# A nanobody interface with an Asp23/Gls24 family protein

The target was an Asp23/Gls24 family envelope stress response protein from Actinomycetes.

Target sequence: MSTPDAVAIERAVRAVPGVGAMHAGPHGTASSFTADGRIWGVRIAPDAIDIHVTSYPGLDLQALGKAVRAAVLAVAGDYAGKVRVHIEDLVEPDDLASDAGQPSPGRTS

Starting nanobody, numbered sequentially: QVQLVESGGALVQPGGSLRLSCAASGFWFDIVLVRWYRQAPGKEREWVAGMALGVPITSYEDSVKGRFTISRDDARNTVYLQMNSLKPEDTAVYYCNVLSDEQYWGQGTQVTVSS

Predicted starting complex, target first:
């Protein structure tokens, strides 16, 4: 299978410690469609996979981005494009538990 | 700088098993991803297995799933590929690949599965 699996990618990204939630990106367009619905925060193209997430505060964001990229590549098979990680916002874990829902479109704070 | 040396490649009969090793020297703590690739004569290099370090994620190409197992030994800075139920189509040069700030490749180890 040469095409990456967006469900597997989302699952791998969510497993990285410090990832808060998937994010729709600054324009609300970062998603993939699957048979089971829309996967937010994962956009797959021939030349790049773009991952959009929020992060818990106080983390080394470069290290987090590197870990997310590694998780994507671990499940992406022989995908030859770039993997780009966009950390869009910082969120508290309690806020995620109470505010779970559709990712916000556009730039959010 | 990371240097990788694969070993364990051999000639083996169909149905046999091998364990490949990939020993890393240099900066082990900076490695976040290890992968195995293989290249059969006249074919493009193809991905076989991957393991993220720091999260519980492994993945395998469909044709090897259930037969091959990637693992690691942090004390020896070594990654393994256990290959069971080997088939003639597994014949290839096997390469270790690791990711830190950059990607690093080993020189490869030959696996031949033949009667």
């Amino acid at each position: 299978m040469s095409t990456p699996d967006a469900v597997a990618i989302e699952r791998a990204v969510r497993a990285v410690p410090g990832v808060g939630a998937m994010h729709a990106g600054p324009h609300g367009t970062a998603s993939s469609f699957t048979a089971d619905g829309r996967i937010w925060g994962v956009r797959i193209a021939p030349d790049a996979i773009d991952i959009h997430v929020t992060s818990y505060p106080g983390l080394d964001l470069q290290a987090l981005g590197k870990a997310v990229r590694a998780a994507v590549l671990a499940v992406a098979g022989d995908y030859a494009g770039k993997v780009r990680v966009h950390i869009e916002d910082l969120v508290e874990p309690d806020d995620l538990a109470s505010d779970a829902g559709q990712p916000s479109p556009g730039r959010t704070s | 700088q990371v240097q990788l040396v694969e070993s364990g490649g051999a000639l083996v009969q169909p149905g046999g098993s091998l364990r490949l090793s990939c020993a890393a020297s240099g900066f082990w703590f900076d490695i976040v991803l290890v992968r195995w690739y293989r290249q059969a004569p006249g074919k493009e290099r193809e991905w076989v297995a991957g393991m993220a370090l720091g999260v519980p994620i492994t993945s395998y190409e469909d044709s090897v799933k259930g037969r091959f197992t990637i693992s690691r030994d942090d004390a020896r800075n070594t990654v393994y590929l256990q290959m069971n139920s080997l088939k003639p189509e597994d014949t290839a040069v096997y390469y270790c690949n690791v990711l830190s700030d950059e990607q690093y490749w080993g020189q490869g180890t030959q696996v031949t599965v033949s009667s």

All structures and binding outcomes here were computational predictions, and none was measured.

## CDR2 and the target's helices

The first variant changed binder Gly54 to Leu, at a CDR2 position that only grazed target Pro17. The replacement was predicted to improve binding and became the running best. Leu54 packed against target Ala67, probably adding nonpolar contact that glycine, with no side chain, could not supply.

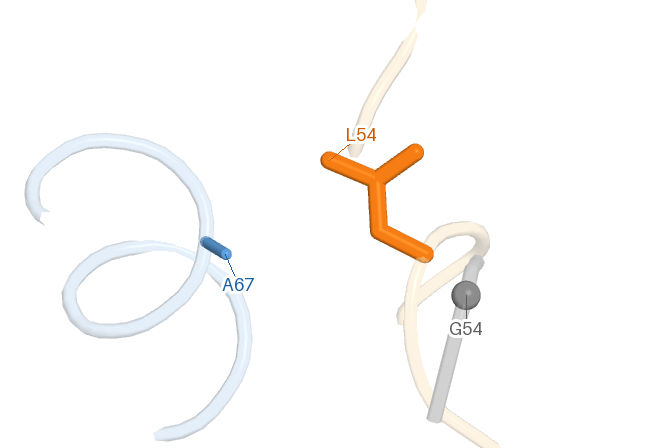
Gly54 to Leu beside target Ala67, with the old residue in gray, the new side chain in orange and target residues in blue. These views use one predicted model apiece and draw its polar contacts as dashes; the description keeps to bonds found in a majority of the models.

Binder Ser59, which rested on target Val75, was next changed to Tyr. This was computed to be strongly unfavorable, and no reliable binding arrangement emerged. The aromatic ring may have needed more room than the site offered.

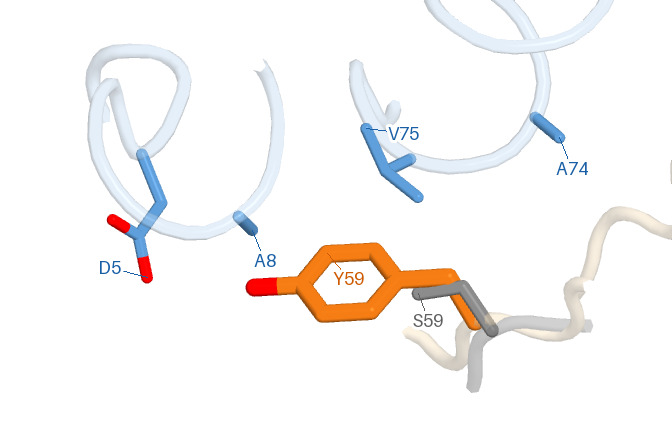
Ser59 to Tyr, with target Asp5, Ala8, Ala74 and Val75.

Binder Ile57 to Asp altered a side chain lying against target Ala12 and Ala71. It was predicted to impair binding severely, leaving the complex uncertain. A carboxylate among alanines would probably lose hydration without gaining a polar partner.

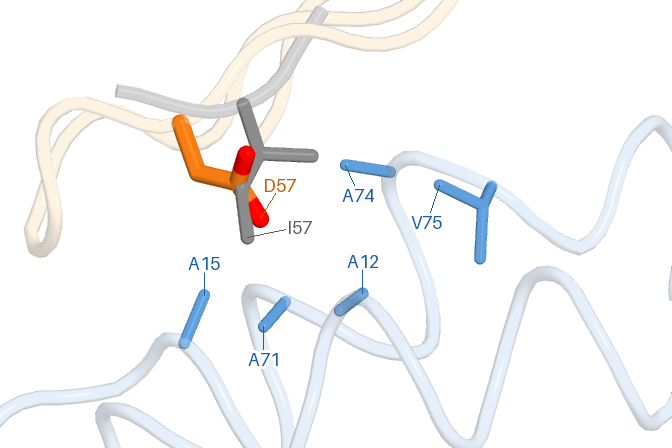
Ile57 to Asp among target Ala12, Ala15, Ala71, Ala74 and Val75.

## The CDR loops around target Ala70 and Ala74

One variant combined binder Leu33 to Ala, Ile57 to Val and Gln103 to Glu. Leu33 in CDR1 had packed against target Leu73 and Ala74, and Ile57 against Ala12 and Ala71, while Gln103 in CDR3 had no consistent contact. The set was predicted to be highly deleterious and gave no dependable complex. Trimming both hydrophobic side chains may have removed too much packing, but their effects could not be separated from that of the added charge.

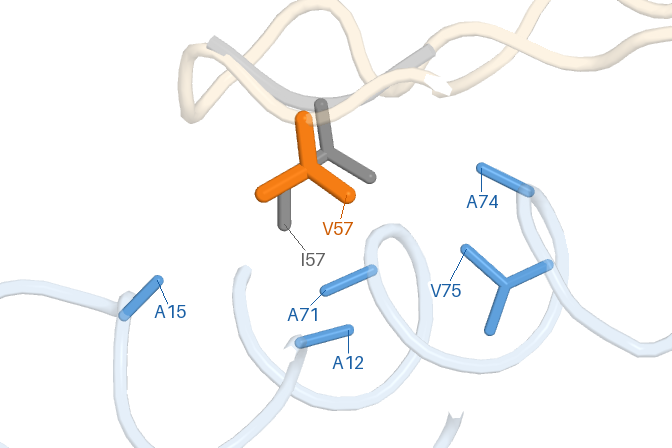
Ile57 to Val, with target Ala12, Ala15, Ala71, Ala74 and Val75.

Binder Leu33 to Ser tested the contact with target Leu73 and Ala74 alone. Predicted binding fell sharply, and the nanobody could not be placed with confidence. Short, polar serine presumably could not cover this nonpolar stretch of helix.

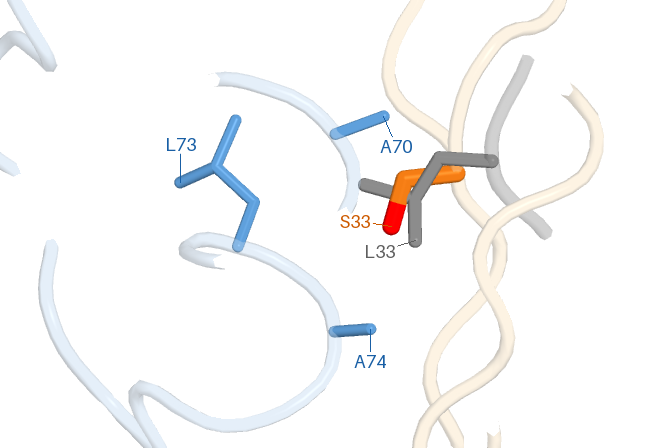
Leu33 to Ser facing target Ala70, Leu73 and Ala74.

Binder Val55 to Ile was paired with Leu99 to Phe, at positions touching target Val16 and Arg69, respectively. The pair was computed to be unfavorable. Ile55 spread across target Ala15, Val16 and Pro17, Phe99 stayed on Arg69, and binder Val32 gained target Lys66. These broader contacts did not explain the setback.

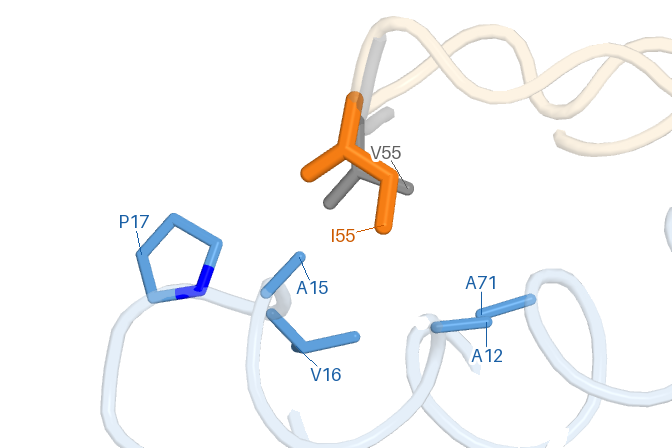
Val55 to Ile near target Ala12, Ala15, Val16, Pro17 and Ala71.

Binder Gly50 to Phe added a ring where CDR2 had just brushed target Ala74. The replacement was predicted to be very deleterious, with no trustworthy complex. There was probably too little space for it beside the helix.

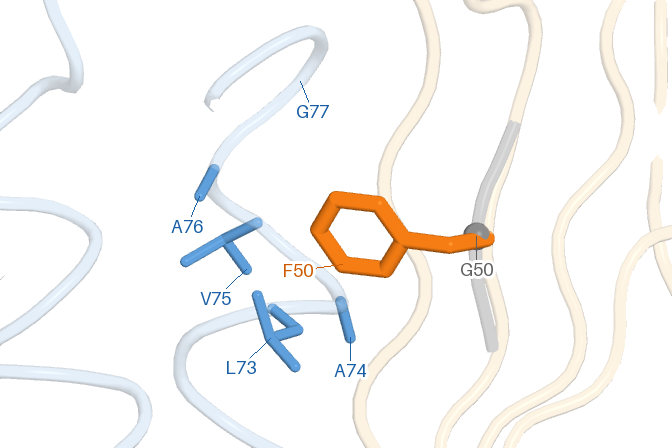
Gly50 to Phe overlaid on the earlier pose, with target Leu73 through Gly77.

Binder Leu33 to Phe came with Gly50 to Ser, changing both the packing on target Leu73 and Ala74 and the glancing contact with Ala74. Together they were computed to be strongly unfavorable, and the binding mode was unresolved. Either enlargement could have crowded the helix.

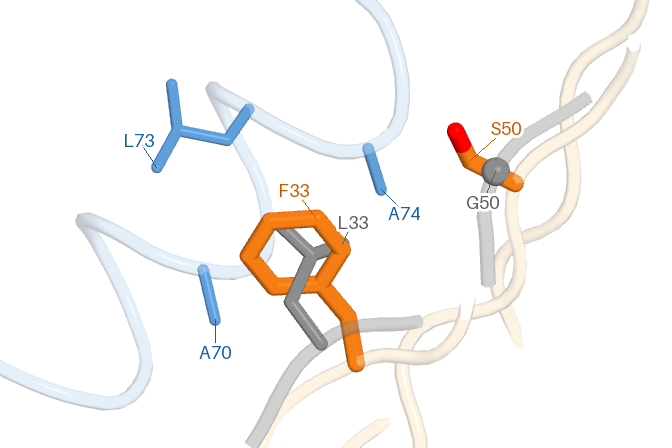
Leu33 to Phe and Gly50 to Ser, with target Ala70, Leu73 and Ala74.

Another variant made binder Leu33 to Pro, Leu54 to Tyr and Val55 to Gln. The old residues had met target Leu73 and Ala74, Ala67, and Val16, respectively. The combination was predicted to impair binding. The nanobody shifted, putting Pro33 on target Ala70 and Ala74, Tyr54 on Ala15, Val16 and Pro17, and Gln55 on Ala15.

Binder Arg35, Ile57 and Leu99 picked up target Ala74, Arg11 and Leu73, respectively, while binder Val32 lost target Ala70 and Ile57 lost Ala71. The new arrangement apparently fitted less well, though no single replacement could be blamed.

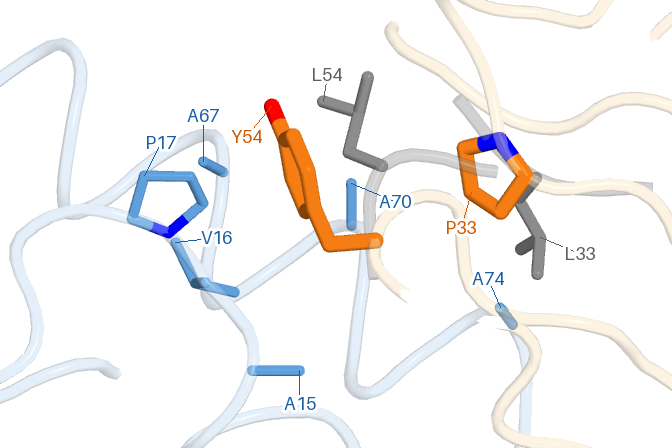
Leu33 to Pro and Leu54 to Tyr, with the old binder overlaid on the new pose beside target Ala15, Val16, Pro17, Ala67, Ala70 and Ala74.

Binder Arg35 to Trp accompanied Ala52 to Leu. Arg35 had skimmed target Leu73, and Ala52 had lightly touched Ala70, Ala71 and Ala74. The pair was predicted to impair binding greatly and yielded no credible complex. Light contact need not mean spare room, and the added bulk may have held the surfaces apart.

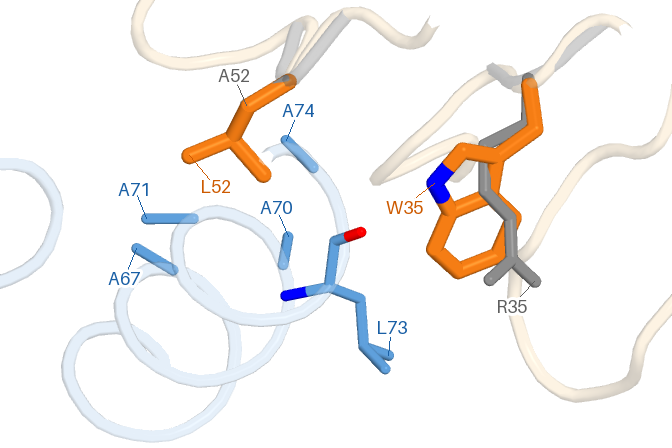
Arg35 to Trp and Ala52 to Leu overlaid on the earlier pose, with target Ala67, Ala70, Ala71, Leu73 and Ala74.

Binder Leu33 to Val and Ile57 to Thr shortened the residues on target Leu73 and Ala74 and on Ala12 and Ala71. This variant was computed to be unfavorable. Val33 packed against target Ala70 and Leu73, and binder Ala52 settled onto Ala70, but Thr57 only grazed Ala12, Ala71, Ala74 and Val75. Looser packing at 57 was a plausible cause, as was the altered fit at 33.

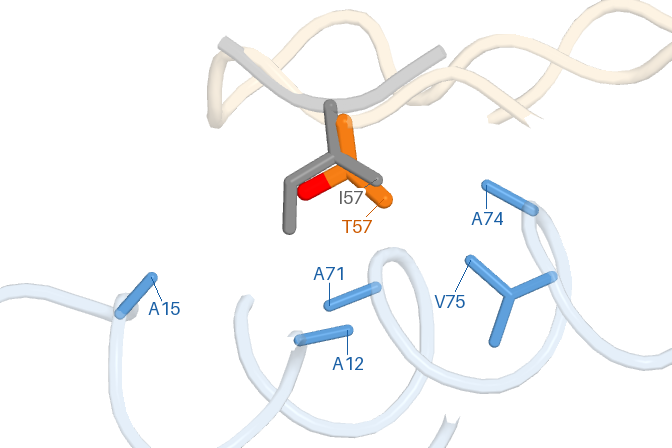
Ile57 to Thr among target Ala12, Ala15, Ala71, Ala74 and Val75.

Binder Leu33 to Ile placed an isomer at the contact with target Leu73 and Ala74. It was predicted to be highly deleterious, with no reliable placement. Since size and hydrophobicity were preserved, leucine's particular shape seemed to matter. Why the similarly branched valine had retained a defined complex was unclear.

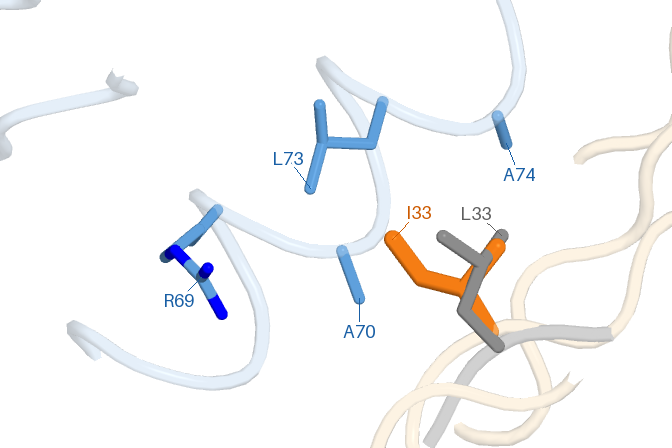
Leu33 to Ile overlaid on the earlier pose, with target Arg69, Ala70, Leu73 and Ala74.

Binder Leu33 to Arg brought a long, charged side chain to the same target pair. A large loss of binding was predicted, and the complex was poorly defined. Both shape and charge probably suited this nonpolar patch badly.

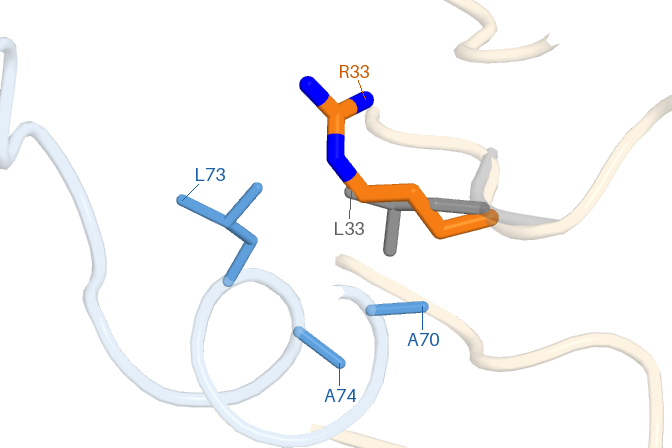
Leu33 to Arg overlaid on the earlier pose, with target Ala70, Leu73 and Ala74.

Binder Leu33 to Phe was then combined with Ala52 to Leu, enlarging the residue on target Leu73 and Ala74 and the one skimming Ala70, Ala71 and Ala74. The result was computed to be very unfavorable, without a convincing complex. Crowding was again plausible, although neither replacement was tested alone.

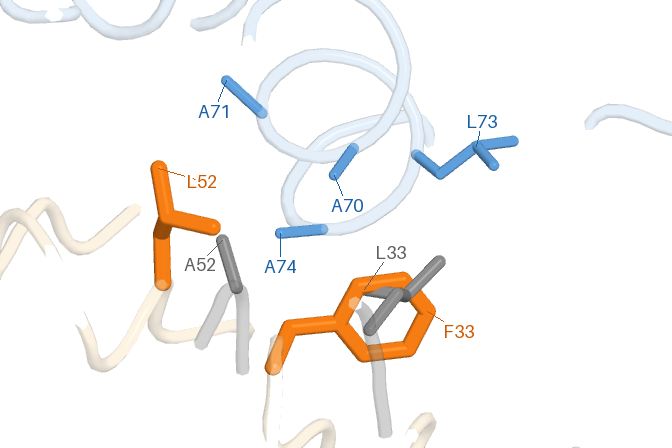
Leu33 to Phe and Ala52 to Leu beside target Ala70, Ala71, Leu73 and Ala74.

## CDR2 and the flanking contacts

Binder Leu54 to Glu, Ile57 to Asn and Leu99 to Phe changed the contacts with target Ala67, with Ala12 and Ala71, and with Arg69, respectively. The set was predicted to impair binding severely and left the arrangement undetermined. Polar groups facing alanines were a likely cost, though Phe99 may have contributed.

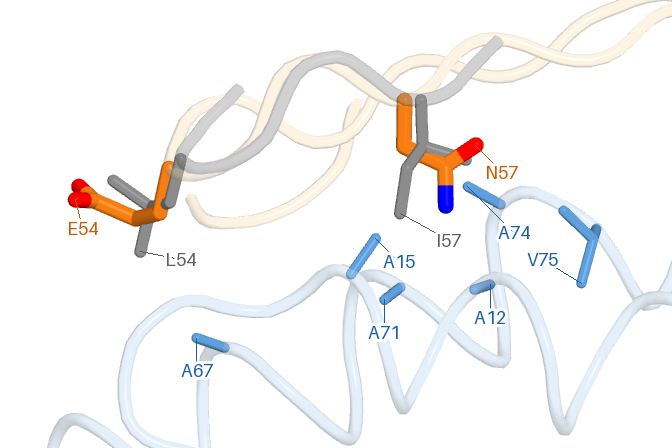
Ile57 to Asn and Leu54 to Glu, with target Ala12, Ala15, Ala67, Ala71, Ala74 and Val75.

Binder Val32 to Thr and Val55 to Ala altered residues packed on target Ala70 and Val16, respectively. The pair was predicted to be beneficial, and both were carried into the running best alongside Leu54. Thr32 only brushed target Lys66 and Ala70, Ala55 kept Val16, and binder Ile57 gained target Ala15. A smaller residue at 55 may have let CDR2 sit closer, but the benefit could not be assigned to either change.

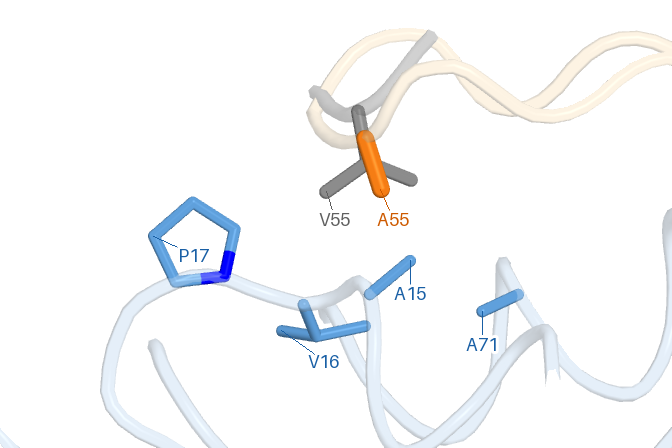
Val55 to Ala near target Ala15, Val16, Pro17 and Ala71.

Binder Ala52 to Ser added a hydroxyl to the residue lightly touching target Ala70, Ala71 and Ala74. This was computed to be unfavorable. The same faint contacts remained, so the cost may have come from confining a polar group among methyl groups.

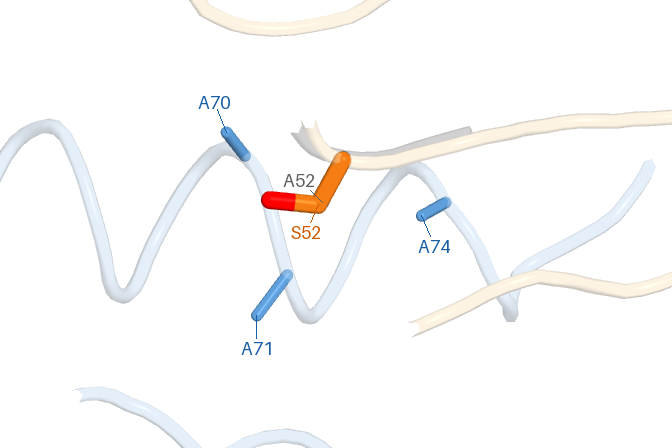
Ala52 to Ser facing target Ala70, Ala71 and Ala74.

Binder Thr32 to Leu, Ile57 to Val and Ser59 to Asp were made together. Thr32 had grazed target Lys66 and Ala70, Ile57 had packed on Ala12, Ala15 and Ala71, and Ser59 on Val75. The variant was predicted to improve binding and became the running best.

Leu32 packed against target Lys66, Val57 kept Ala12, and Asp59 stayed on Val75. Binder Pro56 gained target Ala15, while binder Leu99 lost target Arg69. Leucine reaching the lysine's aliphatic stem may have helped, but no replacement was isolated. Val57's presence here suggested that its earlier pairing with Ala33 and Glu103 had not been a fair test of it.

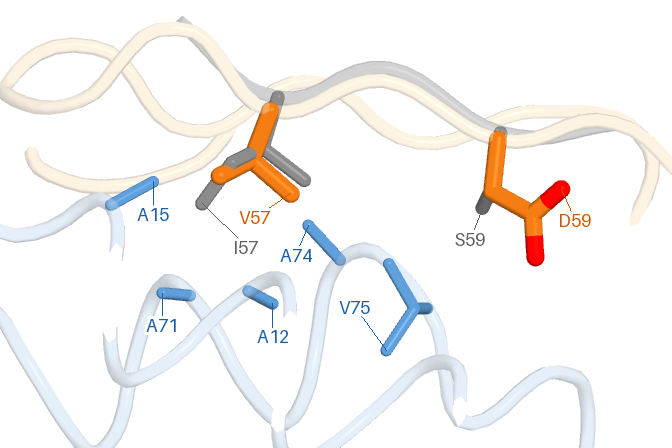
Ile57 to Val and Ser59 to Asp, with target Ala12, Ala15, Ala71, Ala74 and Val75.

## The whole interface

That variant was the best overall, differing from the start at Leu32, Leu54, Ala55, Val57 and Asp59. Its interface was modelled with confidence, and its predicted binding was far better than the starting nanobody's.

Final sequence: QVQLVESGGALVQPGGSLRLSCAASGFWFDILLVRWYRQAPGKEREWVAGMALLAPVTDYEDSVKGRFTISRDDARNTVYLQMNSLKPEDTAVYYCNVLSDEQYWGQGTQVTVSS

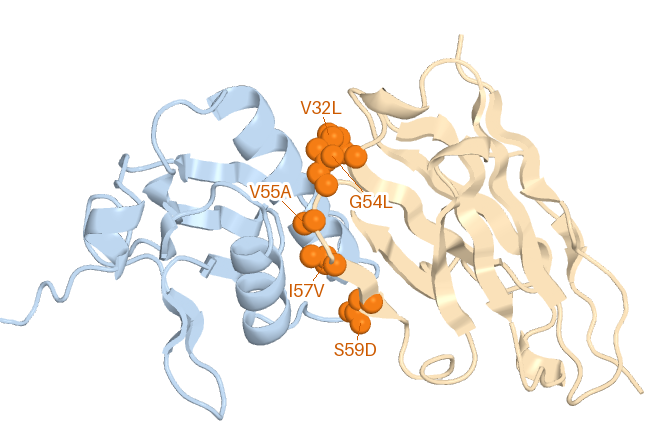
The final complex, with the target in pale blue, the binder in pale orange and side chains that differ from the start as orange spheres.

The predictions favored close, mostly nonpolar packing against the target's alanine-rich helices. Binder position 33 called for leucine on target Leu73 and Ala74, with every alternative belonging to a poorer variant. Leu54 on target Ala67 was the only individually demonstrated gain in predicted binding. Position 57 suited a branched hydrophobic residue, Ile or Val, against target Ala12.

The best model also placed binder Ala55 on target Ala15 and Val16, Pro56 on Ala15, Leu32 on Lys66 and the compact Asp59 on Val75. Two contacts persisted from the start and were never varied: binder Asp101 formed a salt bridge with target Lys66, and framework Trp47 packed on target Gly77 and Asp78, with a backbone hydrogen bond to Asp78 in the final model.

The predictions favored keeping binder Gly50 and Ala52 small, and avoiding aromatic bulk at 50 and 59 and polar or charged side chains at 33, 52 and 57.